Scientist: The target is the helix-hairpin-helix DNA-binding motif class 1 domain-containing protein from Alteromonas lipolytica.

Target sequence: MTLAMLGGFSQASADSLTMTDEVKQVASTEALLNINTASLEQLMALPGIGKSKAAAIIQYREAQGPFTSIDDLINVKGIGHKMLAKLTGAIEAR

Starting antibody Fv, numbered sequentially along each chain: VH: QVQLQESGPGLVAPSQSLSITCTVSGFSDKVYLDNWVRQPPGKGLEWLGMIRQNGGTVYNSALKSRLSISKDNSKSQVFLKMNSLHTDDTARYYCARRPSPNSDYWGQGTTVTVSS VL: DIVLTQSPASLSASVGETVTITCRASGNIDSEVAWYQQKQGKSPQLLVYYVDLLADGVPSRFSGSGSGTQYSLKINSLQPDDFGSYYCQHFQGVTTFGGGTKLEIK

The two are predicted to dock like this:
């Protein structure tokens, strides 16, 4: 806190690690985003997913029917294996 | 070039059924969905329903009990059937294909008059 | 069911002017809004999708905006070819169109 001398740096680091762990715990307990029902705005909250890609995801599921697996996202224009790997753990196809 | 063409009966009596065929040509897209929309004379657009590439359908809830949309991919055709016609069903009927979020293609429409 | 109310129902404007057409939804439609143009005697054509993305071939003098229940289509620097009817559209499972706005060029 105000004692940001050498001990404060160590405490800030410990607090930072605690905050990081708490954020991870909260993230790991949140429901995954269902790509079969997600709105444009919800999809845009995903890493690397802008408005154009979110629109492409929705167009695909409306044209082809619900995704049966998150791996099917590779079929959406602009979504490659690298991006799909970033999304793993944040999405589901239910 | 990309074309959609509606073919319908023109004049139909009340209480009978309407069948319209949409023939699609010039498309190479692998992902698309098809819509039916009608427009009564001098009035606005009314969506009737859509059919997904896999055959799944969604209908206008007010008309759902009278509508059936189907397709034959081998002939590149989409079909609209409407039962129990009323004079209020007089309209120009359109089919439209949406191959991507950023573009769609419409037929010229076909006029159906429901009259005795 | 979502109802889309467009205003004005009709308007007249001169070439070179800027006009704005509005579309109000009866409930939150989460940016699932498109705009269509229909010229006299022609089929509708997509102008804007997802509020503000221009469809292929649409000139940049068309722009969309809005959020929640209130959406707008703006046409800058009107051209003679812009007259016709404009419809907003909502899609979320069932699709609905607004009642339309007729634009007449003086």
């Amino acid at each position: 806190m105000t004692l940001a001398m050498l001990g404060g740096f160590s405490q800030a680091s410990a607090d930072s690690l605690t905050m990081t762990d708490e954020v991870k715990q909260v993230a790991s307990t949140e429901a995954l985003l269902n790509i079969n029902t997600a709105s444009l705005e919800q999809l845009m909250a995903l890493p690397g997913i802008g408005k154009s890609k979110a629109a492409a995801i929705i167009q695909y599921r409306e044209a082809q029917g619900p995704f049966t697996s998150i791996d099917d996202l590779i079929n959406v224009k602009g979504i490659g294996h690298k991006m799909l790997a970033k999304l793993t753990g944040a999405i589901e196809a239910r | 070039q990309v074309q959609l063409q509606e073919s319908g009966p023109g004049l139909v009596a009340p209480s009978q059924s309407l069948s319209i065929t949409c023939t699609v040509s010039g498309f190479s897209d692998k992902v698309y969905l098809d819509n039916w929309v009608r427009q009564p004379p001098g009035k606005g657009l009314e969506w009737l329903g859509m059919i997904r590439q896999n055959g799944g359908t969604v209908y206008n809830s007010a008309l759902k009990s009278r509508l059936s949309i189907s397709k034959d991919n081998s002939k590149s055709q989409v079909f609209l059937k409407m039962n129990s016609l009323h004079t209020d069903d007089t309209a120009r009927y359109y089919c439209a294909r949406r191959p991507s979020p950023n573009s769609d293609y419409w037929g010229q429409g076909t006029t159906v008059t429901v009259s005795s | 069911d979502i109802v889309l109310t467009q205003s004005p129902a009709s308007l007249s404007a001169s070439v070179g002017e800027t006009v704005t057409i509005t579309c109000r939804a009866s409930g939150n439609i989460d940016s699932e809004v498109a705009w269509y143009q229909q010229k006299q005697g022609k089929s509708p054509q997509l102008l804007v999708y997802y509020v503000d993305l221009l469809a292929d071939g649409v000139p940049s003098r068309f722009s969309g905006s809005g959020s929640g229940t209130q959406y707008s289509l703006k046409i800058n620097s009107l051209q003679p070819d812009d007259f016709g009817s404009y419809y907003c559209q909502h899609f979320q499972g069932v699709t609905t169109f607004g009642g339309g706005t007729k634009l007449e060029i003086k």

All structures and outcomes here are computed, and none comes from an experiment.

What happens with VH Arg52Gln, in CDR-H2?

Colleague: Predicted affinity is about the same, and the starting design stays. VH Arg52 forms a salt bridge with the target's Glu62, hydrogen-bonds to its backbone, and rests against both it and Ala63. Glutamine keeps hydrogen-bond donors but gives up the charge. The variant's pose is too uncertain to show why that costs so little.

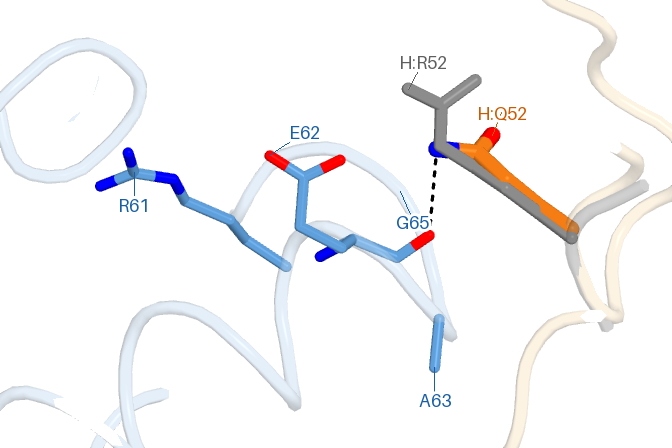
VH Arg52Gln is shown near target Arg61, Glu62, Ala63 and Gly65, with the old side chain gray, the new one orange and target residues blue. The close-ups each come from a single predicted structure, whose polar contacts are dashed; the description keeps to bonds found in a majority of the models.

Scientist: And VL Tyr50Glu, in CDR-L2?

Colleague: That is predicted to weaken binding. VL Tyr50 lies against the target's Leu40, Ala55 and Ile58, and makes a backbone hydrogen bond to Lys51. Glutamate has no reliable placement, but a charged side chain is probably a poor substitute for a ring on this nonpolar patch.

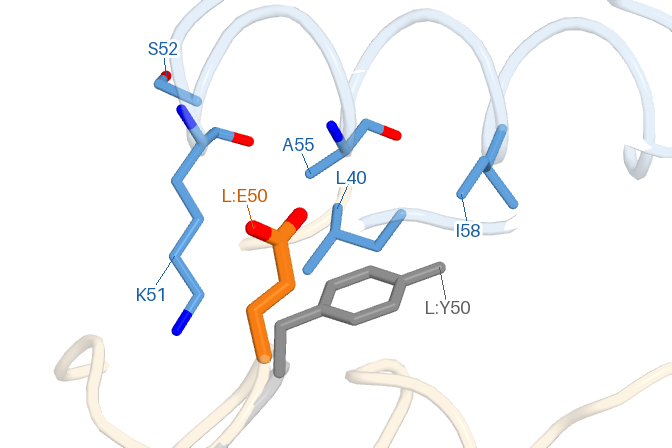
VL Tyr50Glu is overlaid on the earlier pose, with target Leu40, Lys51, Ala55 and Ile58.

Scientist: How does VH Arg52Tyr fare?

Colleague: It is inferior to the starting design by the score, and its pose is unresolved. Lost charge alone is an unlikely explanation, since glutamine is tolerated. The bulky, rigid ring may fit less well beside the target's Glu62 than a flexible polar chain does.

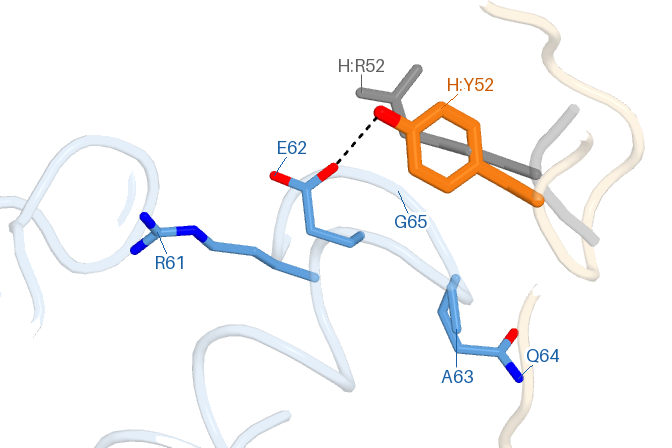
VH Arg52Tyr is shown with target residues Arg61 through Gly65.

Scientist: What about VH Leu33His, in CDR-H1?

Colleague: The modelled interface improves, making this the best design so far. Leucine touches the target's Glu62 and Ala63, whereas histidine touches only Glu62. VH Arg52 also lets go of Ala63 and gains a hydrogen bond to the backbone of target Arg61. Meanwhile, VL Ser31 settles against target Glu41, and VL Glu32 against target Ser39. A polar ring plausibly suits the acidic Glu62 better than leucine, and may let both chains seat more closely.

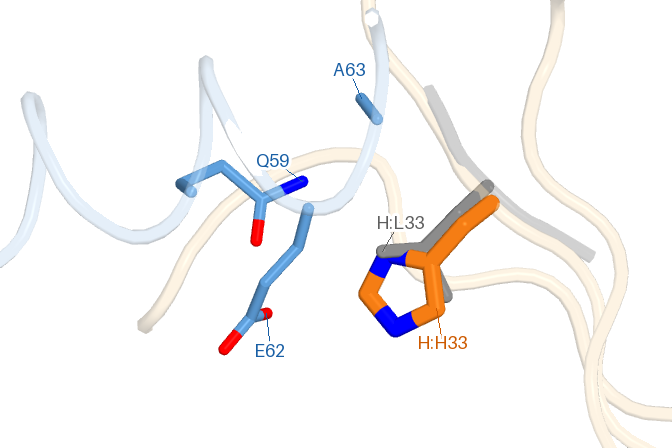
VH Leu33His is shown beside target Gln59, Glu62 and Ala63.

Scientist: With that histidine in place, what does VH Gln53Ser do in CDR-H2?

Colleague: The score is essentially unchanged, so glutamine stays. VH Gln53 makes a backbone-to-backbone hydrogen bond with the target's Ala63 and another hydrogen bond to Gln64. Serine preserves both and adds one to the Ala63 backbone. A small polar side chain apparently serves here, though the extra bond brings no evident gain.

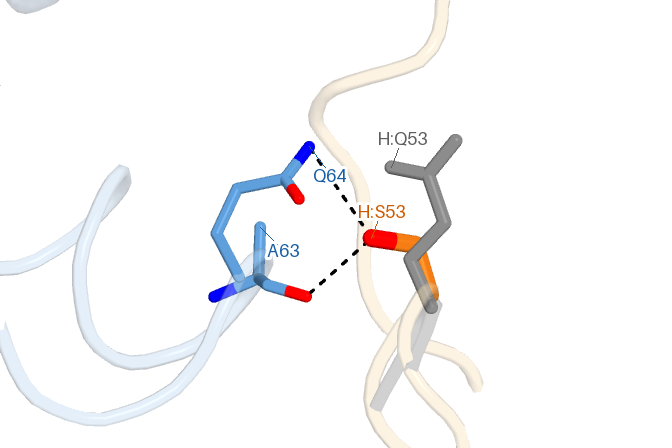
VH Gln53Ser is shown with target Ala63 and Gln64.

Scientist: And reversing a charge in CDR-L1, with VL Glu32Arg?

Colleague: Predicted affinity is lower than for the best design so far. VL Glu32 sits against the target's Ser39 and hydrogen-bonds to the backbone of Leu40. A carboxylate can accept a bond from a backbone NH, which arginine's side chain cannot do. That may be the cost, although the variant cannot be placed with confidence.

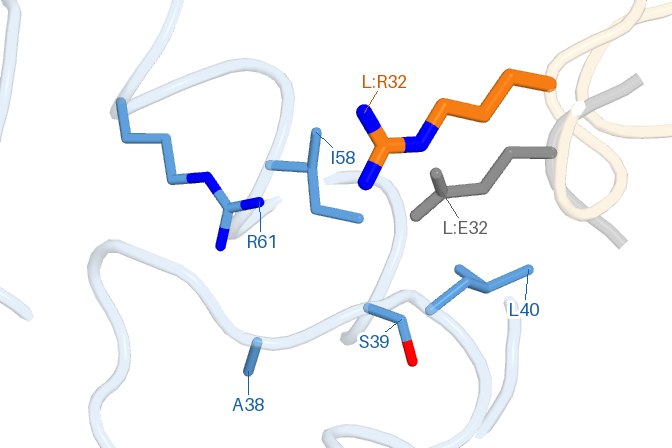
VL Glu32Arg is shown near target Ser39, Leu40, Ile58 and Arg61.

Scientist: What comes of VL Phe91His, in CDR-L3?

Colleague: It is computed to be favorable and is carried forward alongside VH His33. Phenylalanine simply lies against the target's Glu62. Histidine keeps that contact and adds a hydrogen bond, while VL Glu32 gains contact with target Leu40. The likely benefit is a ring that can also act as a polar partner for the glutamate.

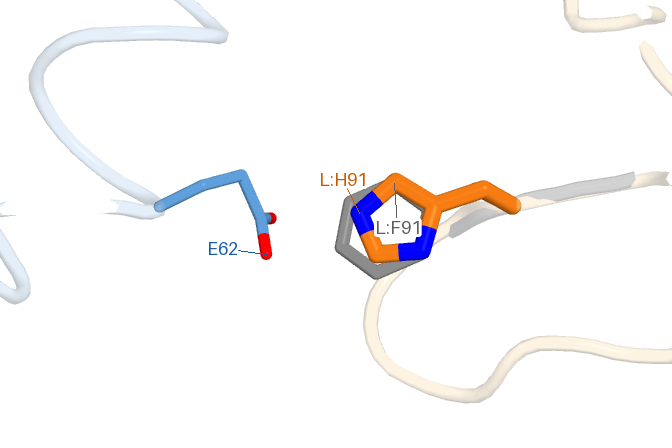
VL Phe91His is shown beside target Glu62, with the earlier binder overlaid on the new pose.

Scientist: How about VH Arg98Glu, in CDR-H3?

Colleague: The modelled interface deteriorates sharply. VH Arg98 makes a backbone hydrogen bond to the target's Gln59, and the variant has no dependable pose. Losing a backbone bond is not an obvious result of swapping side chains, so the contacts explain little. The charge reversal might disturb the loop or be unwelcome near this part of the target, which includes Glu62.

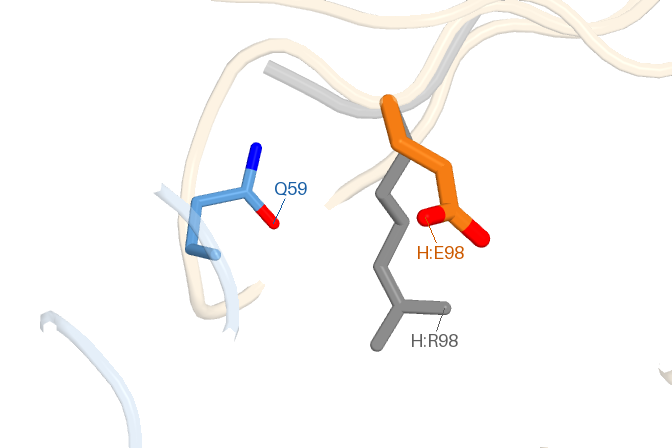
VH Arg98Glu is overlaid on the earlier pose, beside target Gln59.

Scientist: And VH Asn102Asp, farther along that loop?

Colleague: Predicted affinity holds about level, and the mutation is not adopted. Neither asparagine nor aspartate makes a lasting contact with the target. The swap adds a negative charge with almost no change of shape.

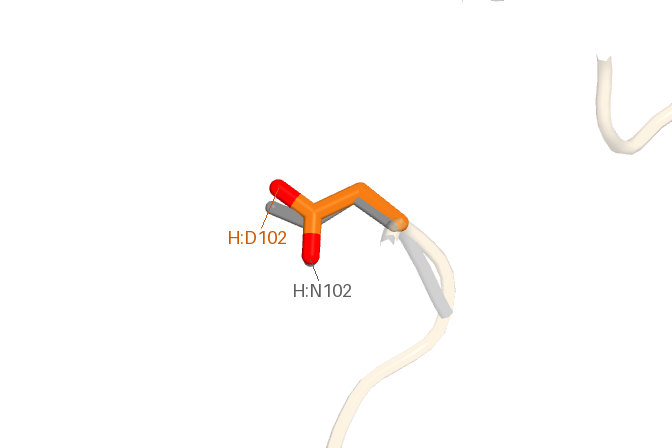
VH Asn102Asp is shown, with no target residue close enough to draw.

Scientist: What does VH His33Ile do?

Colleague: It is far inferior by the score, so histidine stays. Isoleucine touches the target's Glu62 and Ala63, as leucine does in the starting design. VH Arg52 loses its bond to the backbone of target Arg61, and VL Asp30 loses its hydrogen bond and packing with target Ser39. Both aliphatic residues trail histidine, which suggests that polarity or ring shape matters more here than reaching Ala63.

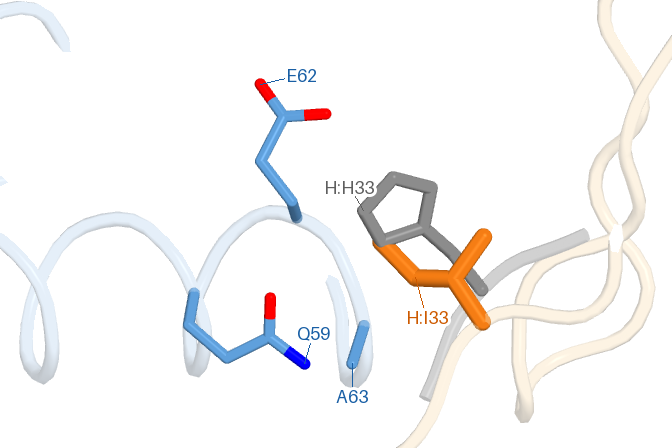
VH His33Ile is shown with target Gln59, Glu62 and Ala63.

Scientist: How does VH Gln53Thr compare?

Colleague: It is computed to be unfavorable. Like serine, threonine keeps the backbone pairing with the target's Ala63 and adds a second bond to that backbone. However, it drops the hydrogen bond to Gln64, and a new contact between VH Val31 and target Ala63 does not compensate. Its branching methyl group may prevent the geometry that lets glutamine and serine engage Gln64.

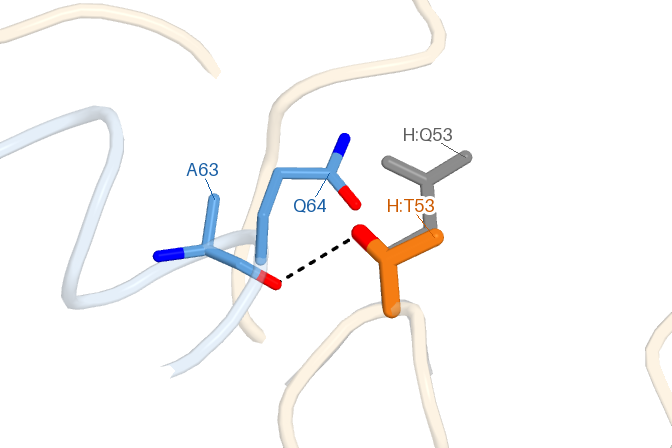
VH Gln53Thr is shown beside target Ala63 and Gln64.

Scientist: What about VL Glu32Arg now that VL His91 is present?

Colleague: It is predicted to weaken binding greatly. Glutamate's contacts with the target's Ser39 and Leu40 disappear, including the hydrogen bond. Arginine instead reaches Ile58 and forms a salt bridge with Glu62, close to the target's positive Arg61. VL Tyr50 gains contact with target Ile58, but VH His33 leaves target Glu62 and VL Asp30 leaves target Glu41. The salt bridge seems to be outweighed by the lost anchor and the nearby like charge.

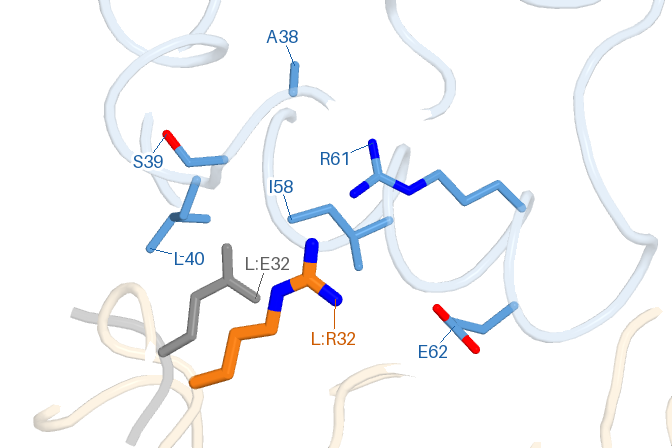
VL Glu32Arg is shown with target Ser39, Leu40, Ile58, Arg61 and Glu62.

Scientist: And VL Leu53Phe, in CDR-L2?

Colleague: Predicted affinity is higher, and this joins the two histidines in the best design so far. Both leucine and phenylalanine rest against the target's Lys51, so the contacts alone do not explain the gain. An aromatic face could cover more of lysine's hydrocarbon chain or attract its positive charge.

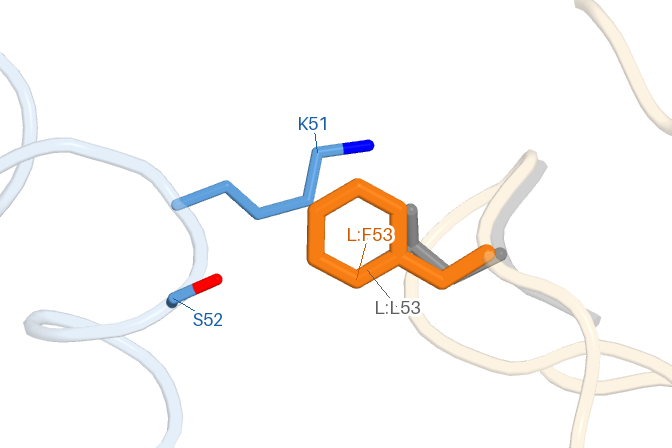
VL Leu53Phe is shown next to target Lys51 and Ser52.

Scientist: What does VH Gln53Thr do on this background?

Colleague: It is computed to be strongly unfavorable. Again threonine bonds to the backbone of the target's Ala63, VH Val31 gains contact with that alanine, and the bond to target Gln64 is lost. The repetition supports a role for the Gln64 bond, though it does not explain why the penalty is larger here.

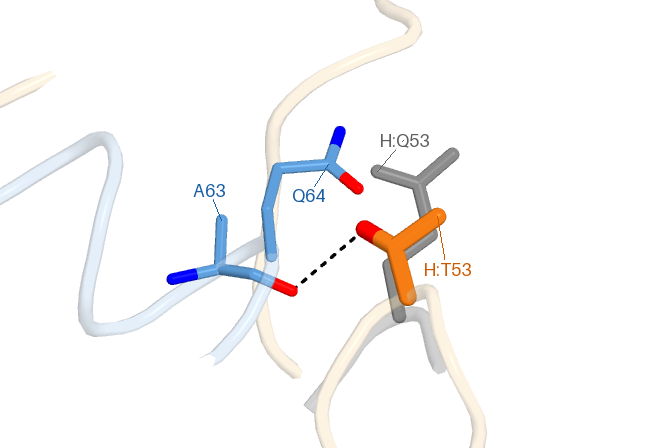
VH Gln53Thr is shown with target Ala63 and Gln64.

Scientist: And VH Asn102Asp with VL Phe53 in place?

Colleague: This variant is superior by the score and becomes the best design so far. As with asparagine, the aspartate has no stable contact with the target. Elsewhere, VH Val31 gains a backbone hydrogen bond to target Gln59, and VH Arg52 gains contact with target Gly65. Any benefit is probably indirect, perhaps through the shape of CDR-H3. Since the same mutation is neutral on the earlier background, I would not generalize from it.

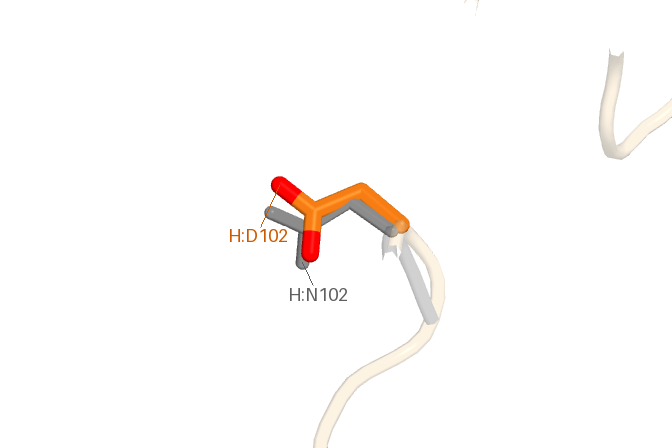
VH Asn102Asp is shown without target residues, as none lies close enough.

Scientist: With that aspartate included, how does VL Glu32Arg fare?

Colleague: Predicted affinity is much lower. Arginine again trades the contacts with the target's Ser39 and Leu40 for a salt bridge with Glu62, next to Arg61. VH Val31 loses its hold on target Gln59, and VL Asp30 its hydrogen bond to target Ser39. VH His33 picks up target Ala63 and VL Phe53 picks up target Ser52, but these additions apparently cannot replace what glutamate provides.

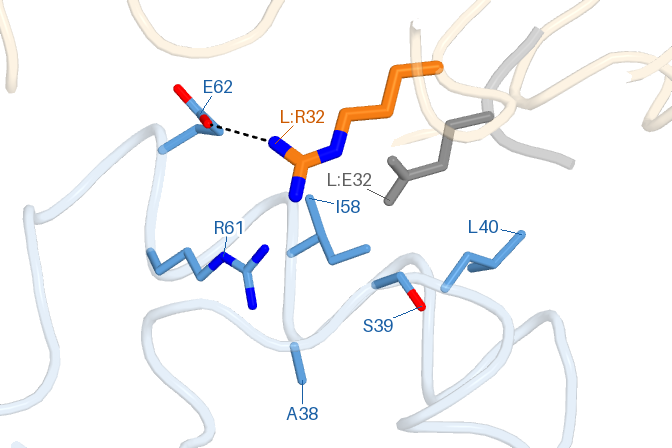
VL Glu32Arg is shown among target Ser39, Leu40, Ile58, Arg61 and Glu62.

Scientist: Which design is best overall?

Colleague: The one carrying VH Leu33His + VH Asn102Asp + VL Leu53Phe + VL Phe91His. It is far superior to the starting design by the score, and its interface is modelled with confidence.

Its sequence is: VH: QVQLQESGPGLVAPSQSLSITCTVSGFSDKVYHDNWVRQPPGKGLEWLGMIRQNGGTVYNSALKSRLSISKDNSKSQVFLKMNSLHTDDTARYYCARRPSPDSDYWGQGTTVTVSS VL: DIVLTQSPASLSASVGETVTITCRASGNIDSEVAWYQQKQGKSPQLLVYYVDFLADGVPSRFSGSGSGTQYSLKINSLQPDDFGSYYCQHHQGVTTFGGGTKLEIK

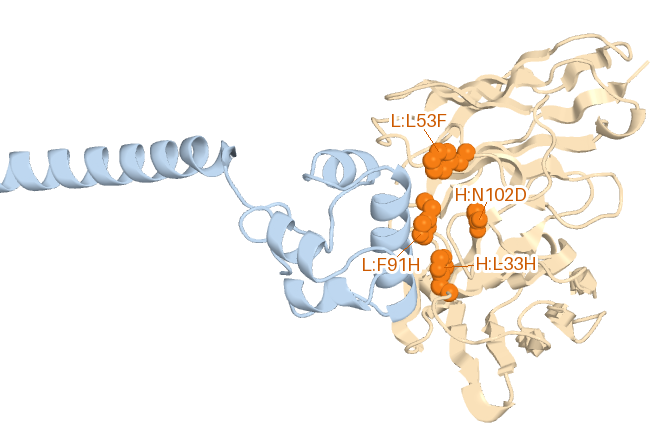
The whole final complex is shown with the target pale blue, the binder pale orange and the side chains that differ from the start as orange spheres.

Scientist: So what does this target want from a binder?

Colleague: The predictions favor polar partners around the target's Glu62: histidines at VH 33 and VL 91, and a flexible residue at VH 52, where arginine makes a salt bridge but glutamine is tolerated. VH 53 should keep its hydrogen bond to target Gln64, as glutamine and serine do. In the light chain, they favor Glu32 against target Ser39 and Leu40, Tyr50 over target Leu40 and Ala55, and Phe53 against target Lys51. VH Arg98 is worth keeping by target Gln59, while VH Asp102 helps only in context.

Other contacts support the modelled interface but are untested by mutation. They include VH Lys30 and Asn54 with target Gln64, VH Pro101 with target Ala55 and Gln59, VL Ser31 with target Glu41, and the salt bridge from VL Asp52 to target Lys51.

The predictions disfavor aliphatic residues at VH 33, tyrosine at VH 52, threonine at VH 53, and glutamate at VH 98 or VL 50. They also consistently disfavor arginine at VL 32, even when it forms a new salt bridge.